# Antibody swaps against an L7Ae-family protein

The target is a ribosomal protein L7Ae/L30e/S12e/Gadd45 domain-containing protein from Verrucomicrobiota: MTEDPINKSPNKPDQSPVERLFPFALRARAVVVGESLLARLKKKLHFILITEDISEHRIEEICRQYSHLPILQCYSVESIESHFGFKNTKVLGFKKGSLAVSIHKELKKTAKRLNLERSQNNGKSAEI

The starting antibody Fv is: VH: EVTLKESGPALVKPTQTLTLTCTFSGFSDDTDLDEVGWIRQPPGKALEWLANIYLDDEKDYNPSLKNRLTISKDTSKNQVVLTMTNMDPVDTATYYCARFEYDAFDVWGQGTMVTVSS VL: DIQMTQSPSSLSASVGDRVTITCLASEDIIPVLAWYQQKPGKAPKLLIYAADNLHSGVPSRFSGSGSGTDYTLTISSLQPEDFATYYCQQRLGSPLTFGGGTKVEIK

A model of the two together, with the target as the first chain:
């Protein structure tokens, strides 16, 4: 009763989604987890991903702490464990890199945006 | 602004071990967070990647050379060190260190020429 | 290993010409691709990362495009200072690999 018709277009957009990029991002060391490490690396991040099951209080803290970065909400803790192997993980950072750029572009299409991108990207990395 | 400079011997005899040092200058407090790679270029030939060192001291080596290469980072000296054993005349090349960011090398040292001959 | 095949190996063009250089990957690299410019006796310079993102300070006449296995660097109006060898580089697979280079000569 739940079978999809075989009629997917030759292009399978739901079969070539961002999830194909996750194993590559893990292998390339593009994913950062852990509250201490994320804070230390925040100038090296491209965007933050948080899960759907995080508390609203925690969301407000993260948006305040990382106000200079895009923050997207998507997936459950269980989905993160399935894709990346991280247990009990609700916050991921993606380091500046080609994979992070690609993953961010794809996730923006469907994920809830919690922190608007800065209109001009005025937080240029070279000002450090 | 970060700049990188390679140092090491200009001449090495066959079978000897080459040690190259990449020194950062103009860095911020976060230089221990930079990722670095080594690339070489034989005269008149294309670029060849040798090794990267990442955050958390993770390392990646060109598999054709991995038994000969060691990369390490000394954050107290703002240095990355490459060691290559059993040098041969075919290893004659310019050796570059470069900062790895955005899955690319965005800042390069000027390079150091290493000649391997008797 | 992911092989990167650049074409042409060399080309000559006049100032003002539109120049294209292609890079073919042996498998899908999910635009984890960079382009470099190298002038004689100098270190390479990053031009483009993630296939189509201009690195800071690179003139807007340079652009990158492509997806999957096929990638292109374009110089929209060739200038005398663009005489150089250009390299593509992928990092999706290990080892990180460069293309063989394309030498651009100004007529």
């Amino acid at each position: 009763m739940t079978e999809d018709p075989i009629n997917k277009s030759p292009n399978k957009p739901d079969q070539s989604p961002v999830e194909r990029l996750f194993p590559f991002a893990l292998r390339a060391r593009a994913v950062v987890v852990g509250e201490s490490l994320l804070a230390r690396l925040k100038k090296k991040l491209h965007f933050i991903l948080i899960t759907e099951d995080i508390s609203e209080h925690r969301i407000e803290e993260i948006c305040r702490q990382y106000s200079h970065l895009p923050i997207l909400q998507c997936y459950s803790v269980e989905s993160i464990e399935s894709h990346f192997g991280f247990k009990n993980t609700k916050v991921l950072g993606f380091k500046k890199g080609s994979l992070a750029v690609s993953i961010h572009k794809e996730l923006k299409k469907t994920a809830k945006r919690l922190n608007l991108e800065r209109s001009q990207n005025n937080g240029k990395s070279a000002e450090i | 602004e970060v700049t990188l400079k390679e140092s090491g011997p200009a001449l090495v005899k066959p079978t000897q071990t080459l040690t190259l040092t990449c020194t950062f200058s103009g860095f911020s407090d976060d230089t221990d967070l930079d990722e670095v790679g080594w690339i070489r270029q034989p005269p008149g030939k294309a670029l060849e990647w040798l090794a990267n060192i990442y955050l958390d001291d993770e390392k990646d080596y060109n598999p054709s050379l991995k038994n000969r290469l060691t990369i390490s980072k000394d954050t107290s000296k703002n240095q990355v060190v490459l060691t290559m054993t059993n040098m041969d005349p075919v290893d004659t090349a310019t050796y570059y260190c470069a900062r790895f960011e955005y899955d690319a090398f965005d800042v390069w040292g000027q390079g150091t020429m290493v000649t391997v001959s008797s | 290993d992911i092989q990167m095949t650049q074409s042409p190996s060399s080309l000559s063009a006049s100032v003002g010409d539109r120049v294209t250089i292609t890079c073919l990957a042996s498998e899908d690299i999910i635009p984890v691709l960079a382009w470099y410019q190298q002038k004689p006796g100098k270190a390479p310079k990053l031009l483009i990362y993630a296939a189509d993102n201009l690195h800071s300070g690179v003139p807007s006449r340079f652009s990158g495009s492509g997806s999957g296995t096929d990638y292109t660097l374009t110089i929209s109006s060739l200038q005398p200072e663009d005489f150089a060898t250009y390299y593509c580089q992928q990092r999706l697979g290990s080892p990180l690999t460069f293309g063989g280079g394309t030498k651009v000569e100004i007529k």

H: and L: mark the antibody's heavy and light chains, each numbered sequentially; target residues have no prefix. The site combines positive side chains (Arg29, Arg40, Lys44, Lys95, Lys96), hydrophobic helix residues (Leu21, Phe24, Leu37, Leu41, Leu99) and hydrogen-bonding groups around Ala28 and Ser98.

All structures and binding effects here are computed, not measured.

## Design 1

Q: Does H:D34E + H:D103Y + L:A50L + L:D52Y improve recognition of the target?

A: No, predicted recognition worsens, and no reliable pose emerges. H:Asp103 loses the carboxylate that bonds to the Ser98 and Leu99 backbone, and leucine may crowd Ser98 where L:Ala50 fits. The start remains the running best.

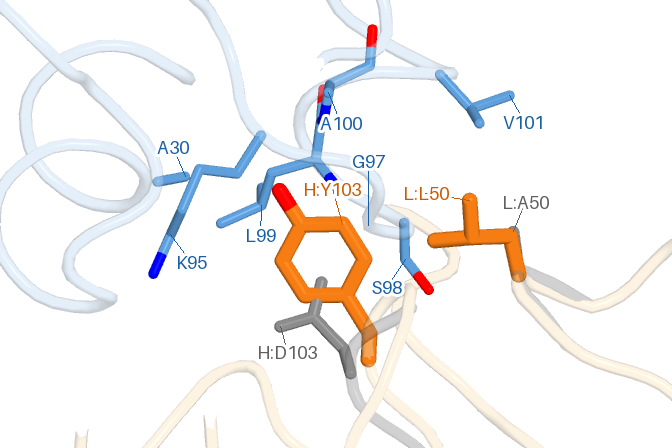
H:D103Y + L:A50L overlaid on the earlier pose near Gly97, Ser98 and Leu99, with old side chains gray, new ones orange and target residues blue. Here and below, any dashes link polar atoms that lie close in one sampled model; the discussion ignores those that don't recur across predictions.

## Design 2

Q: What is your best estimate of how H:L33D + H:D34E + L:P31N affects binding?

A: It strengthens, by this estimate. H:Asp33 gives up leucine's packing against Arg40 and Leu41 and only grazes Lys44, while H:Glu34 keeps the Lys44 salt bridge. L:Asn31 stays peripheral. Extra negative charge may suit this positive patch. This becomes the running best.

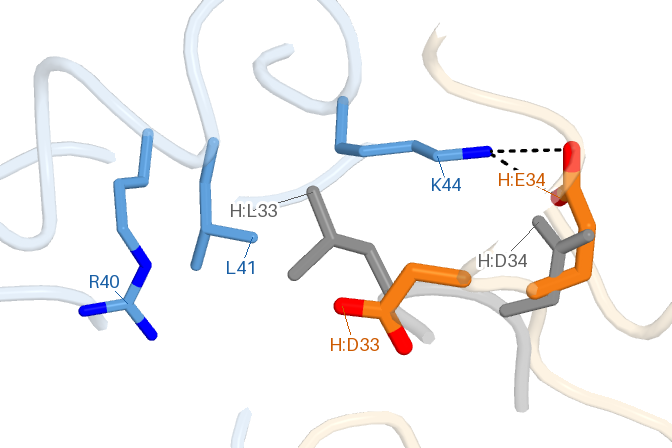
H:L33D + H:D34E beside Arg40, Leu41 and Lys44.

## Design 3

Q: Is H:Y54A + H:Y102L + H:D103T likely to hurt the interaction?

A: Yes, it likely hurts badly, leaving the pose uncertain. The swaps remove rings lying against Arg29 and Lys96, plus the carboxylate holding Ser98's backbone. Any of these losses could matter.

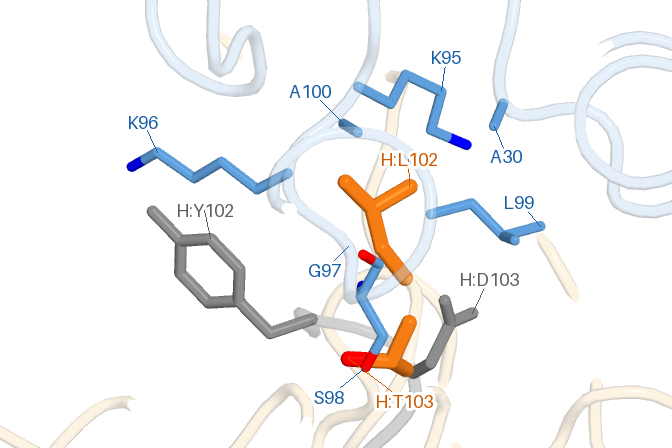
H:Y102L + H:D103T overlaid on the earlier pose near Lys96, Gly97 and Ser98.

## Design 4

Q: Any binding benefit from H:Y54S + H:Y102R + L:R91K?

A: None. It's a large predicted liability. Both tyrosines lose their packing rings, and L:Lys91 retains the positive charge previously near Arg29. Without a dependable pose, the cause stays unclear.

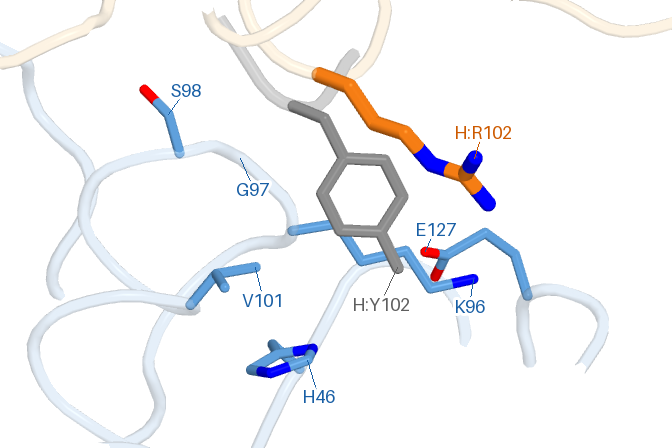
H:Y102R near Lys96, Gly97 and Val101.

## Design 5

Q: Does H:D33E + H:Y54W + H:D103T + L:D52R improve recognition?

A: No, predicted recognition worsens sharply, with no trustworthy pose. Threonine may miss H:Asp103's bond to Ser98, tryptophan may crowd Arg29, and L:Arg52 could repel Lys105.

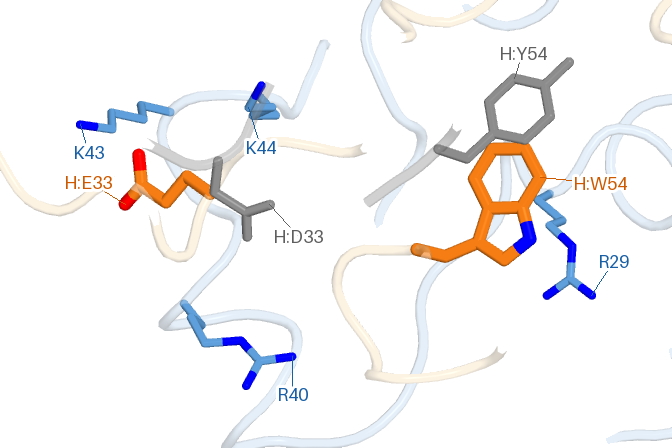
H:D33E + H:Y54W with Arg29, Arg40 and Lys44.

## Design 6

Q: Would you estimate that H:Y102F + L:N31M + L:N53S + L:R91S strengthens, weakens or preserves binding?

A: Weakens, by this estimate. H:Phe102 still rests against Lys96 and Gly97, but the antibody shifts. H:Asp33 gains salt bridges to Arg29 and Lys95 while L:Ile30 leaves Phe24, so new charge pairs apparently do not guarantee improvement.

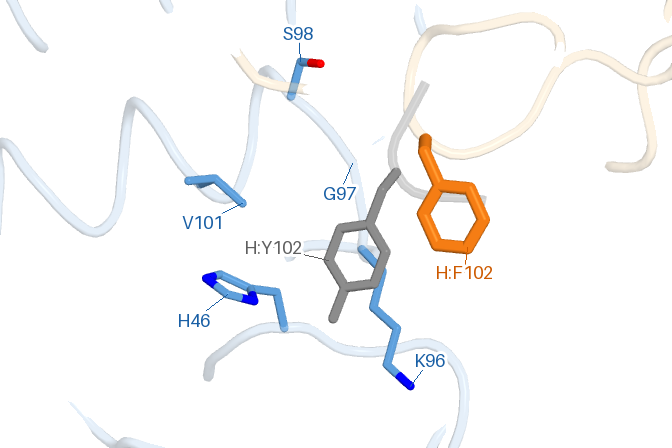
H:Y102F beside Lys96, Gly97 and Ser98.

## Design 7

Q: Could you tell me whether H:E34D + H:Y102I + L:V32T is likely to hurt the interaction?

A: No, it probably stays about the same. H:Asp34 still reaches Lys44. H:Ile102 keeps only the Lys96 packing, a loss perhaps offset by new backbone hydrogen bonds from L:Asn31 and L:Thr32 to Ser98. Design 2 remains the running best.

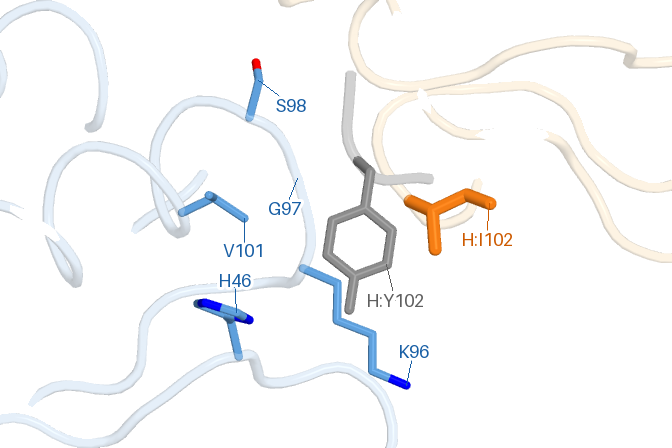
H:Y102I with Lys96, Gly97 and Val101.

## Design 8

Q: Any binding benefit from H:S28Y + H:E35W + H:Y102V?

A: None. It's a severe predicted liability, with no reliable placement. Bulky, neutral tryptophan cannot reproduce H:Glu35's salt bridge to Lys95, a plausible cause, though H:Val102 also offers less packing surface than tyrosine.

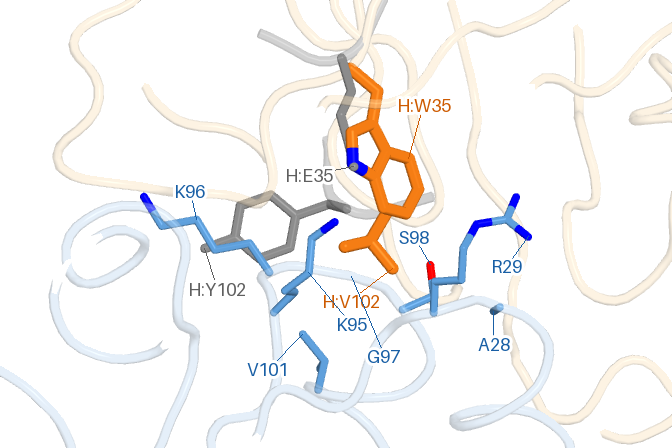
H:E35W + H:Y102V overlaid on the earlier pose near Arg29, Lys95 and Lys96.

## Design 9

Q: Does H:Y54N + H:E101D + L:V32L confer improved recognition?

A: No, modelled recognition worsens greatly, and the pose is unresolved. The ring against Arg29 disappears, the acid near Lys44 shortens, and leucine may overfill L:Val32's place against Ser98 and Leu99.

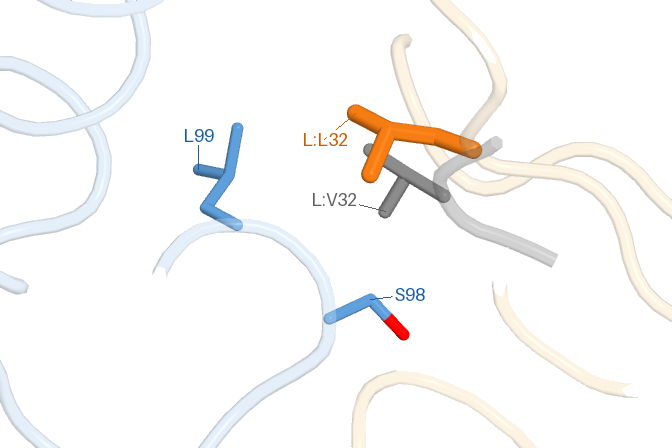
L:V32L beside Ser98 and Leu99.

## Design 10

Q: What is your estimate for binding after H:L55V + H:E58Q + H:Y102R + L:V32T?

A: It strengthens, by this estimate. H:Val55 keeps the Leu41 contact, and H:Gln58 trades the Arg29 salt bridge for a hydrogen bond. L:Thr32 packs as valine did. H:Arg102 sits near the like-charged Lys96, but L:Asn31 gains a backbone bond to Ser98 and L:Leu92 meets Leu99, which may compensate. All four swaps carry forward.

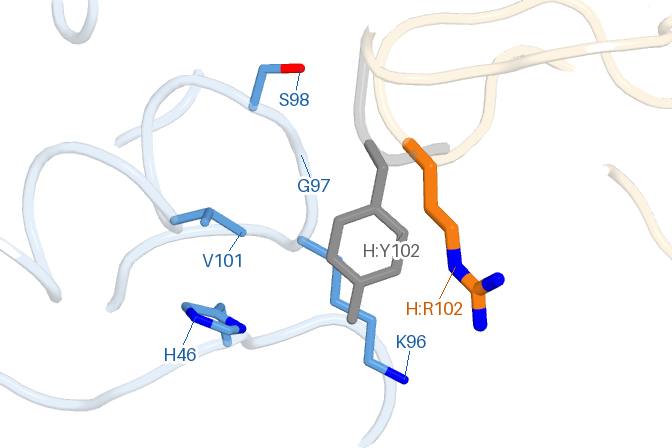
H:Y102R with Lys96, Gly97 and Ser98.

## Design 11

Q: Is H:E34D + H:D103Y + L:A50S likely to harm the interaction?

A: Yes, it likely does. H:Asp34 keeps its Lys44 bridge and L:Ser50 only brushes the target. H:Tyr103 lies against Ala30, Gly97 and Leu99 but loses the bond to Ser98's backbone, suggesting that added packing substitutes poorly here.

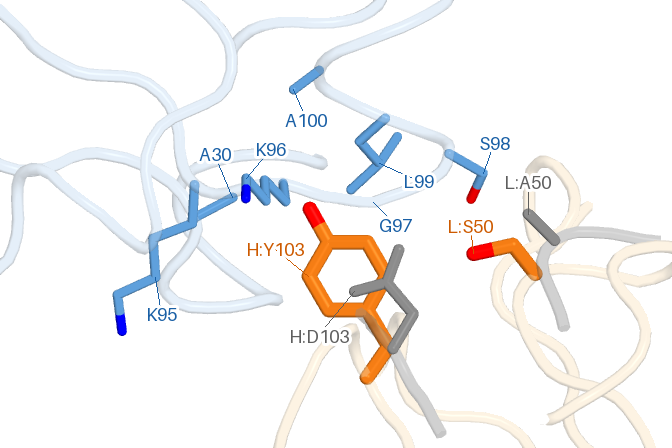
H:D103Y + L:A50S near Ala30, Gly97, Ser98 and Leu99.

## Design 12

Q: Any binding benefit from H:V55L + H:D56E + H:R102G?

A: None. It's a predicted liability. Glycine removes the like charge near Lys96, but H:Leu55 slips off Leu41 and H:Gln58 loses its Arg29 hydrogen bond. Leucine packs there in earlier designs, so its fit probably depends on its neighbours.

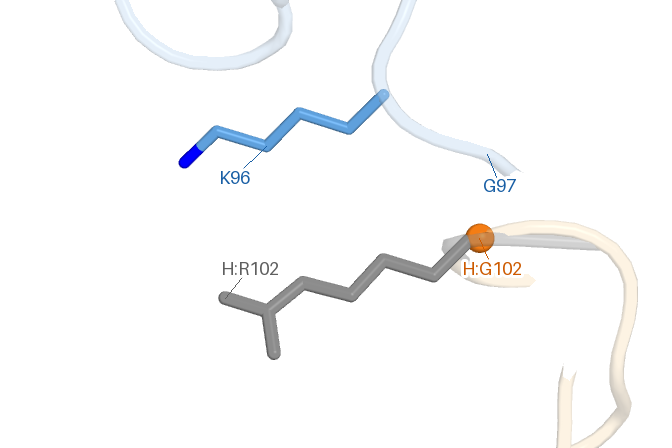
H:R102G beside Lys96 and Gly97.

## Design 13

Q: Does H:E35D + H:D56G + L:R91K improve recognition?

A: Yes, predicted recognition improves. H:Asp35 keeps the Lys95 bridge, and L:Lys91 still bonds to Ala28's backbone, with less packing. Arg29 loses its hydrogen bond with H:Gln58 but gains a salt bridge with H:Asp60, perhaps because H:Gly56 lets that loop adjust. This becomes the running best.

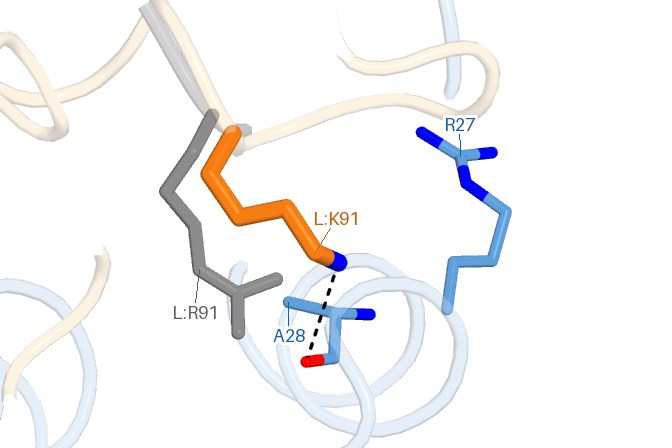
L:R91K beside Arg27 and Ala28.

## Design 14

Q: Could you estimate whether H:D35N + H:Q58L + L:A50I strengthens, weakens or preserves binding?

A: Weakens greatly, by this estimate, with no convincing pose. Asparagine removes the charge paired with Lys95, leucine offers Arg29 no polar partner, and isoleucine may crowd Ser98.

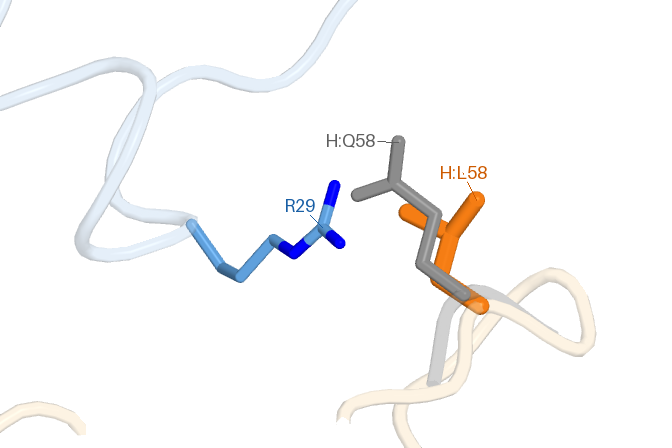
H:Q58L overlaid on the earlier pose beside Arg29.

## Design 15

Q: Would H:Y54S + H:D57N + L:P95E be likely to hurt the interaction?

A: No, it probably stays about the same. H:Ser54 leaves Arg29, and the L:Ile30 contact with Phe24 and L:Lys91 bond to Ala28 also go. The contacts don't explain this tolerance, but H:Tyr54 appears dispensable here. The swaps are not kept.

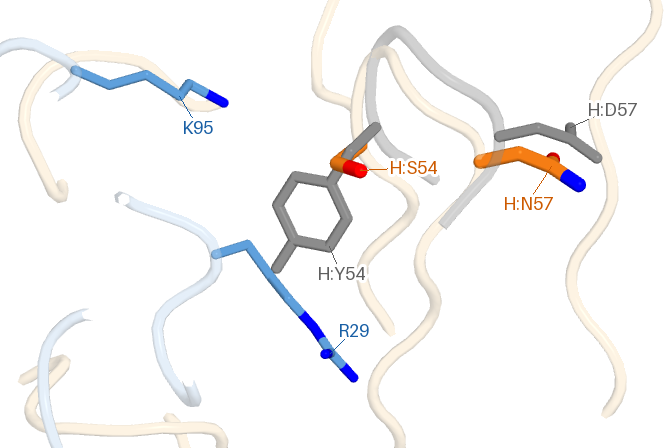
H:Y54S + H:D57N with Arg29 and Lys95.

## Design 16

Q: Any binding benefit from H:D30L + H:Y54G + H:E101D + L:N31S?

A: None. It's a major predicted liability. H:Asp101 loses glutamate's Lys44 bridge, plausibly through shorter reach. H:Gly54 leaves Arg29, and L:Ser31 no longer bonds to Ser98. The antibody also shifts and loses the bridge from H:Asp33 to Arg40.

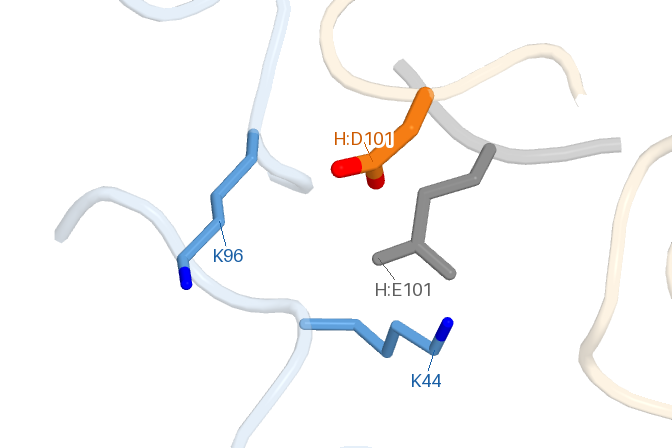
H:E101D with Lys44 and Lys96.

## Design 17

Q: Does H:T31L + H:D57N + L:H55Q confer improved recognition?

A: No, predicted recognition worsens. None of these positions steadily touches the target, before or after. H:Val55 leaves Leu37 while other contacts form, so the cause is unclear and possibly indirect.

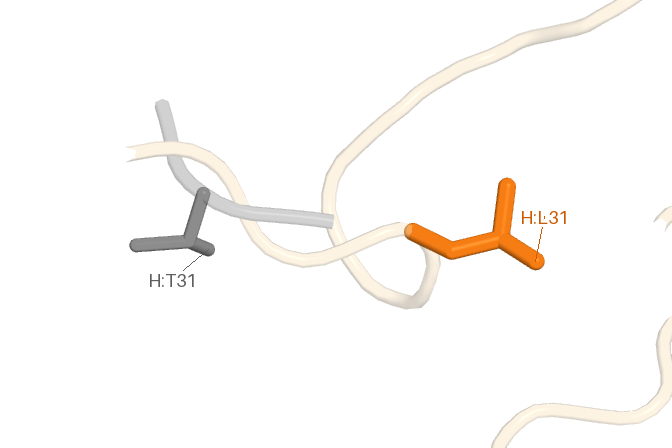
H:T31L with the old binder overlaid on the new pose and no target residue close enough to draw.

## What the target wants

Design 13 is the overall best, predicted to be far better than the start, with moderate confidence in its interface. It carries H:L33D + H:D34E + H:E35D + H:L55V + H:D56G + H:E58Q + H:Y102R + L:P31N + L:V32T + L:R91K.

Its sequence is: VH: EVTLKESGPALVKPTQTLTLTCTFSGFSDDTDDEDVGWIRQPPGKALEWLANIYVGDQKDYNPSLKNRLTISKDTSKNQVVLTMTNMDPVDTATYYCARFERDAFDVWGQGTMVTVSS VL: DIQMTQSPSSLSASVGDRVTITCLASEDIINTLAWYQQKPGKAPKLLIYAADNLHSGVPSRFSGSGSGTDYTLTISSLQPEDFATYYCQQKLGSPLTFGGGTKVEIK

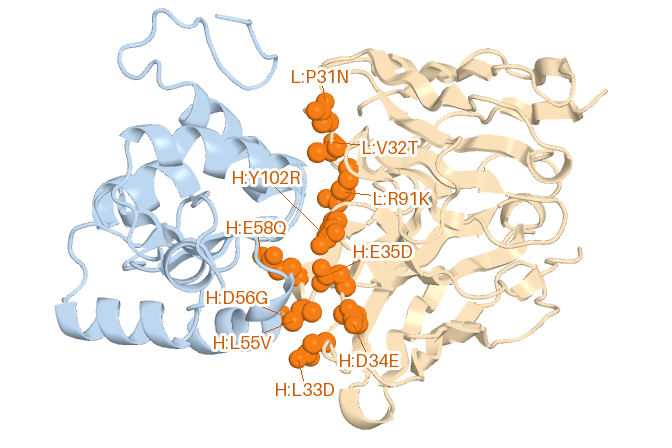
The final complex, with the target pale blue, the binder pale orange and side chains that differ from the start as orange spheres.

The predictions favor an acidic heavy chain facing the target's positive residues: H:Asp33 with Arg40, H:Glu34 and H:Glu101 with Lys44, H:Asp35 with Lys95, and H:Asp60 with Arg29. Either acid makes the bridge at H:34 and H:35.

They also favor hydrophobic side chains on the helices: H:Val55 against Leu37 and Leu41, and L:Ile30 and L:Leu92 against Phe24 and Leu99. Hydrogen bonds from L:Asn31 to Ser98 and L:Lys91 to Ala28 add polar anchors, while H:102 accepts varied chemistry.

Because swaps always come in groups, individual blame is an inference. Still, the predictions disfavor every design that neutralizes H:35, shortens H:Glu101, enlarges L:Ala50 or replaces H:Asp103, although the last two are not among the final design's main contacts.